User: The target is a RusA family crossover junction endodeoxyribonuclease from Oceanospirillaceae.

Target sequence: MSRVEAGFILAKLAAREAQRDLLAGDERSYQLPAGAEAKRYLIDPVPKPRQTQRDRWQKRPAVMRYRAFKDQVRALGIDLRPTGDRVIFVLPMPQSWSKKRRAEQLGQPHQGKPDTDNLLKALWDAVHTEDQHIFHADALKFWGERGEIIIEPGRQAVGFDGQSVIWREA

Starting binder: QTLKEFFPELMDLVEAFFETGRAIQAGEDPAENRRKLEDILRKVNELIRRAQQFPRFLRSLYIFRSGIIIVMAN

In silico complex, binder last:
Amino acid sequence: MSRVEAGFILAKLAAREAQRDLLAGDERSYQLPAGAEAKRYLIDPVPKPRQTQRDRWQKRPAVMRYRAFKDQVRALGIDLRPTGDRVIFVLPMPQSWSKKRRAEQLGQPHQGKPDTDNLLKALWDAVHTEDQHIFHADALKFWGERGEIIIEPGRQAVGFDGQSVIWREA
Amino acid sequence: QTLKEFFPELMDLVEAFFETGRAIQAGEDPAENRRKLEDILRKVNELIRRAQQFPRFLRSLYIFRSGIIIVMAN
């Protein structure tokens, strides 16, 4: 290993450690949980609704579904790390679809409403009280027979060296 | 000064260090690259003096400084 290569390794390590310290309110919040198998939860994903005036907000069916969704997430014990979790939203196909349409769409990308960012925000509201602890957003949305949320483990981002993300070694 | 203010200063120096290291690997002007490393080292030492209230960040600065010194050796 050349001296320049050794210097680069040390500079990348320094950047990684500094970013970990910047993101810590508690050093344990940077200790990544042990890698885990994909976890599957039978739950219909629900988007975070747009905020309106307080009285209208509290009465709307979308707000009631959102509140119930958060309670279900908490009851199921769904949790997310600050980095390294890919969230897969599986949305149930409408019962009004023909058998042909259902067969064509099963497992295909869901490219309509609800928006993926609103689904992710609703999940984050349920699992974290302060969204600033999550710095790695990774979510996908597909059609399925029934609603699911799947938490798929992946590589954890531990820093940025100015050009590339520094990943935790496997 | 807070850790949020120190972190960008470190990242700027790390980027300059990578740029200089790539120039060294390419066999470019060795005298100029040495001067650039000395400048980065001076700025890291100034950052160390300013960041004394943040012991974990100081550890990161010392790690980075070691990388600079290894490249400057010979």

Expert: All structures and binding effects here are model predictions, so experiments could show something different.

User: What do F18R and G67E do to the starting binder?

Expert: They are predicted to destabilize the complex severely, and the binder cannot be placed reliably. In helix 1, its Phe18 rested against target Phe8, Ala11 and Lys12; in helix 3, its Gly67 grazed target Gly7 and Leu10. Charged side chains may suit this largely nonpolar surface poorly. The starting binder remains the current lead.

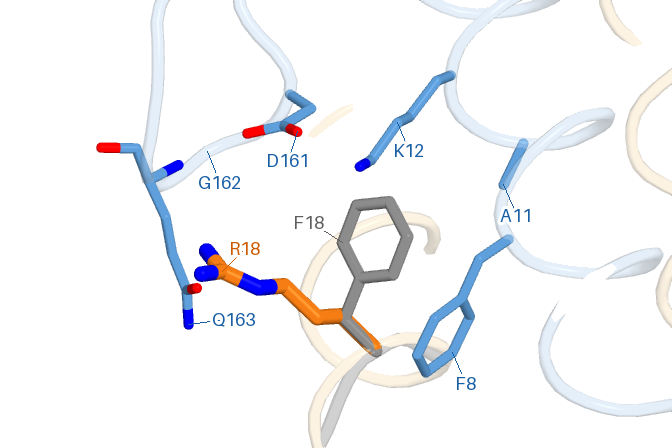
F18R near target Phe8, Ala11 and Lys12, with the old side chain gray, the new one orange and target residues blue. The close-ups each come from a single predicted structure, whose polar contacts are dashed; the text goes by what most predictions agree on, which may be fewer bonds.

User: What about L10I, R56K and I63W?

Expert: That set is inferior by the score and is dropped. Binder residue 56 keeps target Asp21 but trades Glu27 for Asp26 and Tyr30, while the bulky Trp63 leaves target Leu13 and reaches Gln72, Ala75 and Leu76. The binder shifts, its Ile10 only brushes target Leu22, and its Lys4, Phe7 and Met11 each lose a contact, which may outweigh the gains.

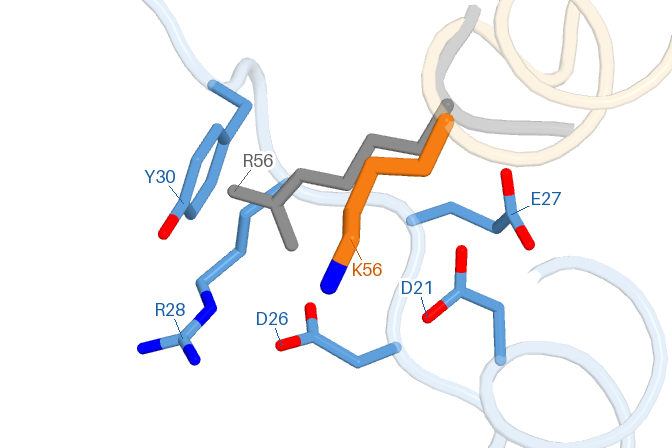
R56K with target Asp21, Asp26, Glu27 and Tyr30.

User: And F17Y, S60I and I70W?

Expert: By the score they are far inferior, with no dependable binding geometry, so the current lead stands. Binder Phe17 covered target Gly7, Phe8 and Ala11, and binder Ile70 met target Arg3. Binder Ser60 hydrogen-bonded to the backbone of target Ala18, which an isoleucine side chain cannot do, though that is only one possible cause.

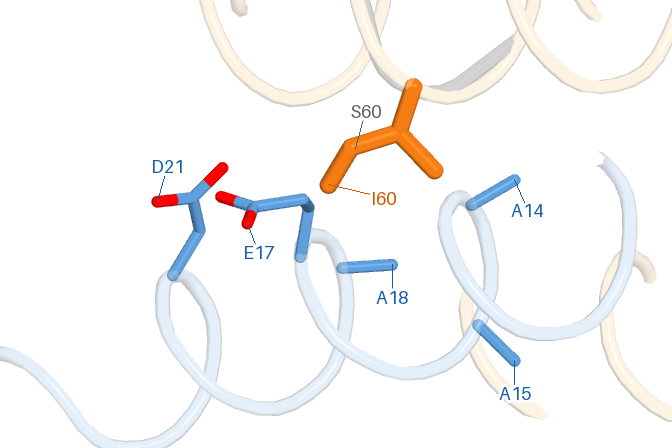
S60I beside target Ala14 and Ala18.

User: How do P8R and F18M fare?

Expert: The pair is predicted to stabilize the complex and becomes the current lead. Binder Met18 keeps only target Phe8, and binder residue 8 has no consistent partner before or after, so the contacts hardly explain the gain. Removing a proline might help helix 1. As the binder shifts, its Pro55 meets target Ser29 and its Lys4 slips from target Leu22.

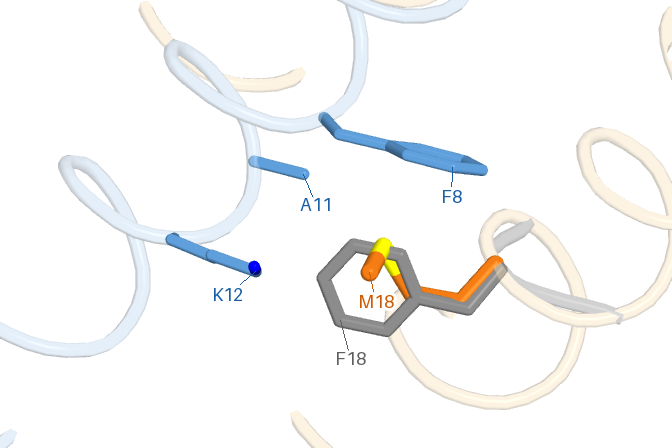
F18M with target Phe8, Ala11 and Lys12.

User: What happens with L3F and A73V?

Expert: The score is essentially unchanged, and neither is kept. Binder Phe3 adds target Asp21 to its Leu22 contact, but binder Ser60 loses target Ala18, perhaps cancelling any benefit. Binder loop residue 73 still bonds to target Arg3 through its backbone, which either side chain allows.

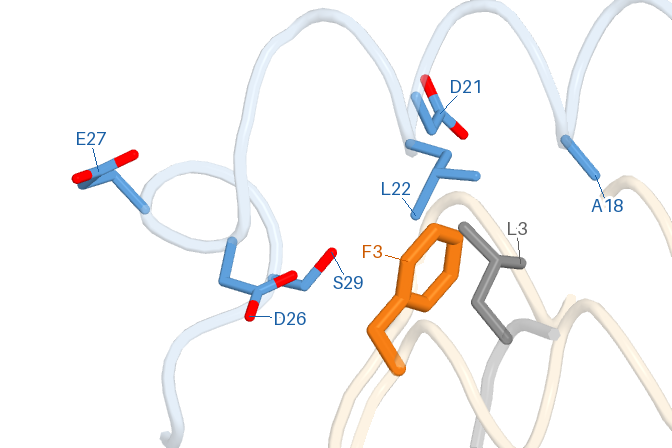
L3F near target Asp21 and Leu22.

User: And F7L with V71L?

Expert: This variant is inferior by the score and is set aside. Binder Leu7 still touches target Ala18, Gln19 and Leu22, and binder Leu71 still touches target Val4. The altered shapes may seat the helices less well: binder Ile24 leaves target Val4, and the Ser60 hydrogen bond disappears.

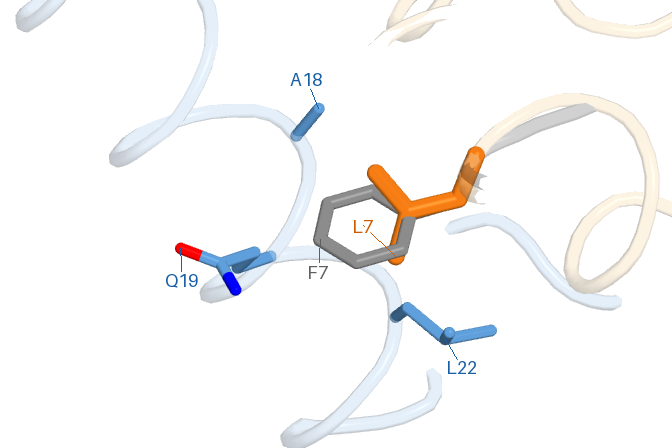
F7L against target Ala18, Gln19 and Leu22.

User: What comes of R22L and I70W?

Expert: They are predicted to destabilize the complex, so the current lead stays. Binder Leu22 lies against target Phe8, which the arginine only skimmed. Binder Trp70 adds target Ala6 and hydrogen-bonds to the Arg3 backbone. Binder Ala73 loses its own bond to Arg3, but the contacts give no clear explanation.

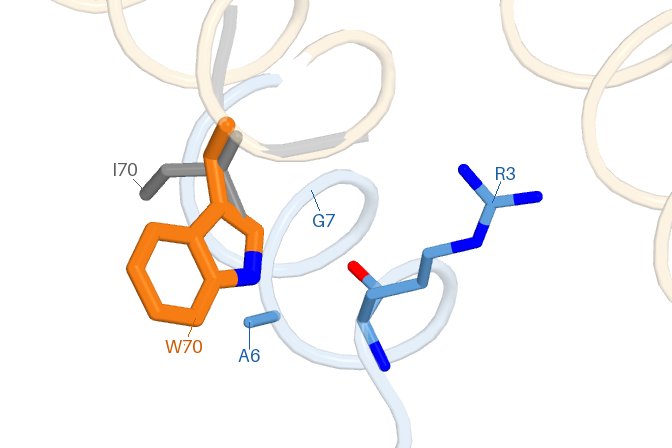
I70W with target Arg3, Ala6 and Gly7.

User: How about R59K and V71L?

Expert: The score rates them inferior, and both are discarded. In the binder, residue 59 has no lasting target partner either way, while Leu71 keeps target Val4 and Ile24 again loses it. Since both V71L variants share that loss, the longer leucine may crowd this end of the interface.

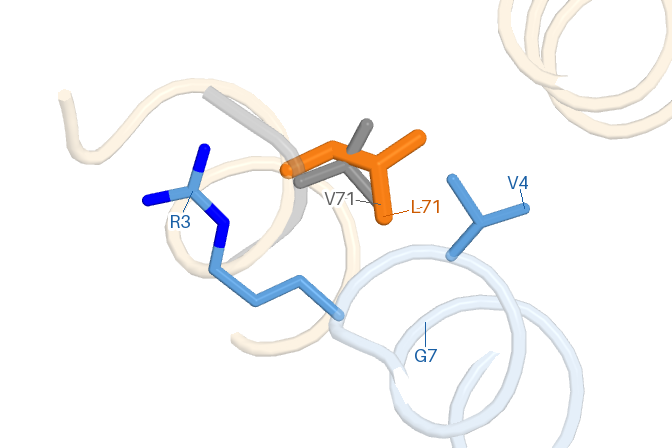
V71L near target Arg3, Val4 and Gly7.

User: What do L3K and K4Y give?

Expert: They are predicted to stabilize the complex greatly, making this the current lead. Binder Lys3 keeps target Leu22 and adds a salt bridge to Asp21. Where lysine only grazed target Leu22, binder Tyr4 lies against both it and Arg146. In the shifted arrangement, binder Phe7 reaches target Leu42, and binder Arg8 hydrogen-bonds to target Gln72 and the Leu42 backbone. Charge pairing and wider contact along helix 1 plausibly both contribute.

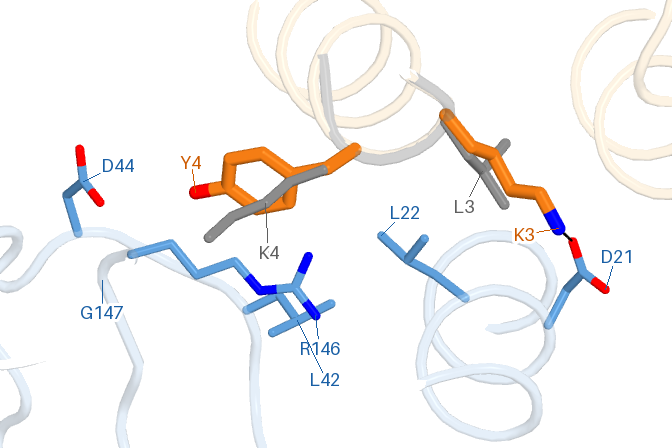
L3K and K4Y with target Asp21, Leu22, Leu42 and Arg146.

User: And F57H with N74H?

Expert: These are inferior by the score and are not adopted. Binder Phe57 sat against target Ala18, which histidine scarcely reaches, while binder residue 74 only brushes target Arg3 either way. Losing nonpolar cover over the alanine is the likelier cost.

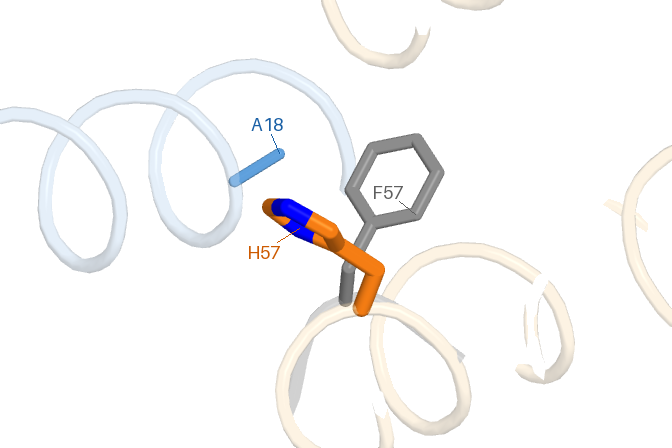
F57H beside target Ala18.

User: What is the effect of L10M, V14A and I63S?

Expert: The trio is predicted to destabilize the complex heavily, leaving no trustworthy placement, and is dropped. Binder Leu10 and Val14 had only glancing contacts, whereas binder Ile63 covered target Leu10, Leu13 and Ala14. A small polar serine would probably leave that greasy patch unfilled, although no variant tests it alone.

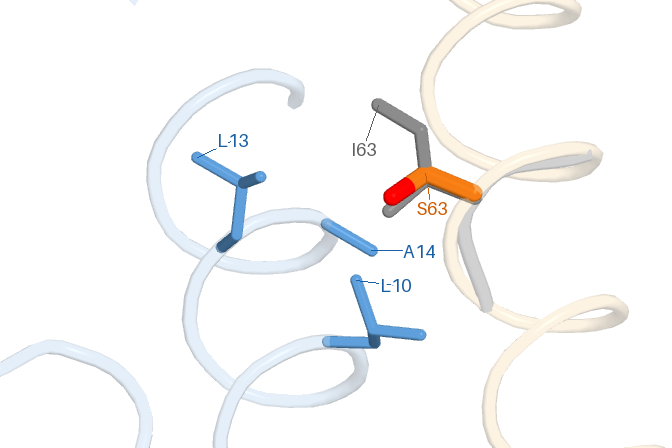
I63S near target Leu10, Leu13 and Ala14.

User: How do V14I and E19M compare?

Expert: They score about level with the current lead, which stays. Binder Ile14 settles against target Ala11 and Ala15, where valine made only light contacts. Binder residue 19 loses its faint touch with target Asp71.

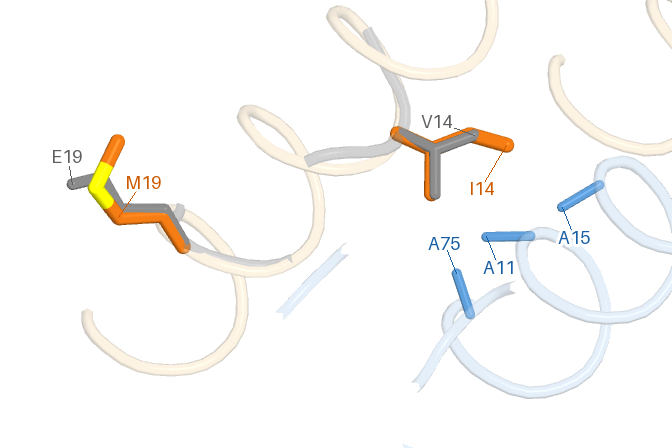
V14I and E19M, with target Ala11, Ala15 and Ala75.

User: What about F17Y and F64L?

Expert: Together they are predicted to destabilize the complex and are left out. Binder Tyr17 gains a hydrogen bond to the target Val4 backbone but loses Ala11, which binder residue 64 still touches. Farther off, the salt bridge from binder Lys3 and two bonds to target Gln72 vanish, possibly costing more than the hydroxyl adds.

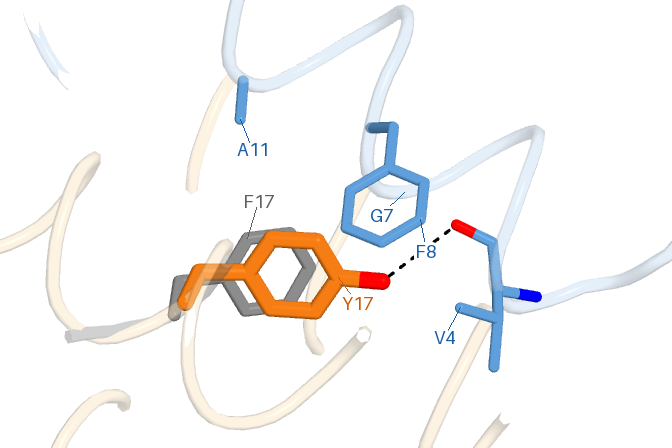
F17Y with target Val4, Gly7, Phe8 and Ala11.

User: And M11Q, Q25E and R56S?

Expert: That combination is far inferior by the score, so the current lead holds. Binder Gln11 bonds to the target Leu42 backbone but gives up methionine's nonpolar contacts with Ala15 and Leu76. Binder Ser56 reduces a salt bridge with target Asp21 to a hydrogen bond, and binder Glu25, still on target Val4, sits near the like-charged Glu5. Binder Arg8 and Asp12 also release target Gln72. Any of these could contribute.

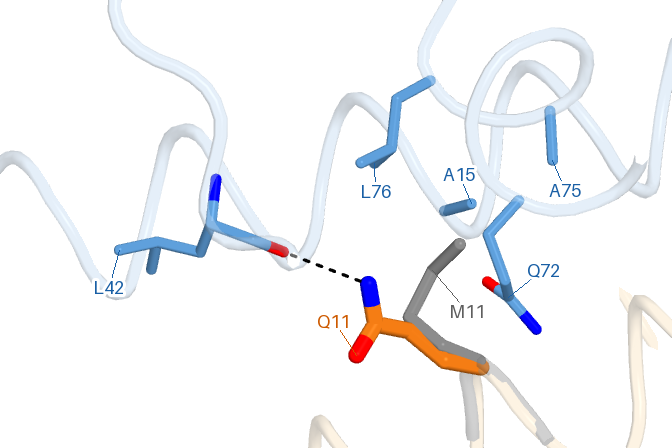
M11Q among target Ala15, Leu42, Gln72 and Leu76.

User: What do F7H and A73S do?

Expert: They are predicted to destabilize the complex sharply and are not retained. Binder His7 hydrogen-bonds to target Gln19 but loses Leu42, and binder Arg8 swaps its bonds to target Leu42 and Gln72 for a salt bridge with Asp44. Binder residue 73 keeps its backbone bond, so suspicion falls on the polar ring beside the target's leucines.

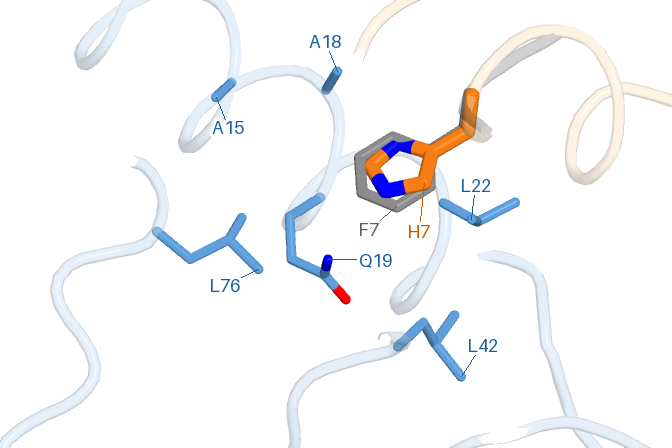
F7H with target Ala18, Gln19, Leu22 and Leu42.

User: How does the binder fare with L10M, E15S and Q25E?

Expert: It is superior by the score and becomes the current lead. Binder Ser15 removes a negative charge near target Asp71 and hydrogen-bonds to Gln72, which plausibly helps. Binder Glu25 keeps target Val4 and bonds to Ser2, while binder Met10 stays peripheral. L10M and Q25E each appeared in a much poorer variant, so their companions probably mattered there.

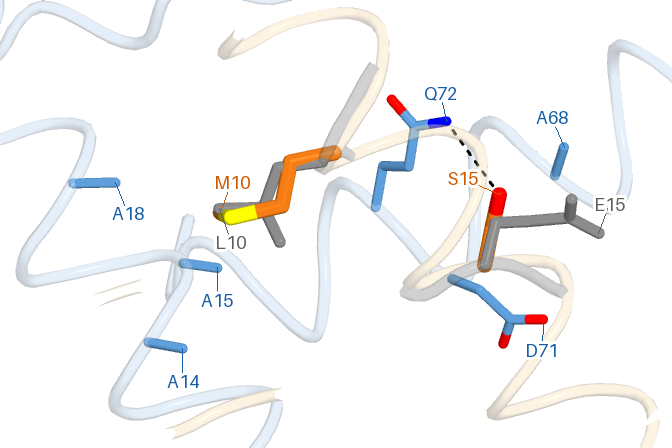
E15S and L10M with target Ala14, Ala18, Ala68, Asp71 and Gln72.

User: And Y4E with F64Y?

Expert: They make no real difference to the score and are not carried forward. Binder Glu4 loses target Leu42 but forms a salt bridge with Arg146, perhaps an even trade. Binder Tyr64 touches target Ala11 as phenylalanine did.

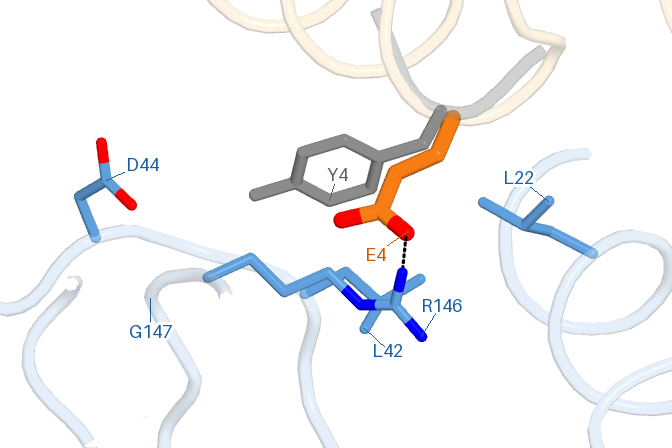
Y4E near target Leu22, Leu42 and Arg146.

User: Which design is best overall, and what does this target want?

Expert: The best carries L3K, K4Y, P8R, L10M, E15S, F18M and Q25E. It is far superior to the start by the score, with a confidently modelled interface.

Final binder: QTKYEFFREMMDLVSAFMETGRAIEAGEDPAENRRKLEDILRKVNELIRRAQQFPRFLRSLYIFRSGIIIVMAN

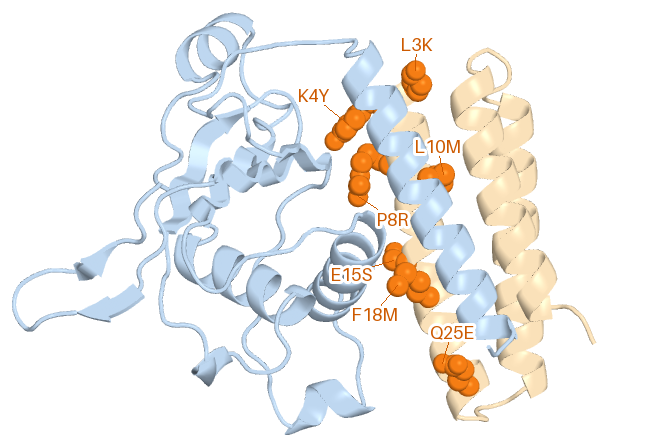
The final complex, with the target pale blue, the binder pale orange and side chains changed from the start as orange spheres.

Substitutions came in groups, so individual preferences are inferences. The predictions favor nonpolar side chains over the target's alanine-rich helix: binder Phe7, Met11, Phe17, Phe57 and Ile63, with Val71 on target Val4 and little Ser60 bonding to the target Ala18 backbone.

Around that core, they favor positive binder residues at 3 and 56 for target Asp21, tyrosine or glutamate at 4 for target Arg146, and hydrogen bonds to target Gln72 from binder Arg8, Asp12 and Ser15.

They argue against polar replacements at binder positions 7, 11, 57 and 63, extra bulk at 60, 63, 70 and 71, and a negative charge at 15 facing target Asp71. A new hydrogen bond is a doubtful bargain when it costs nonpolar packing.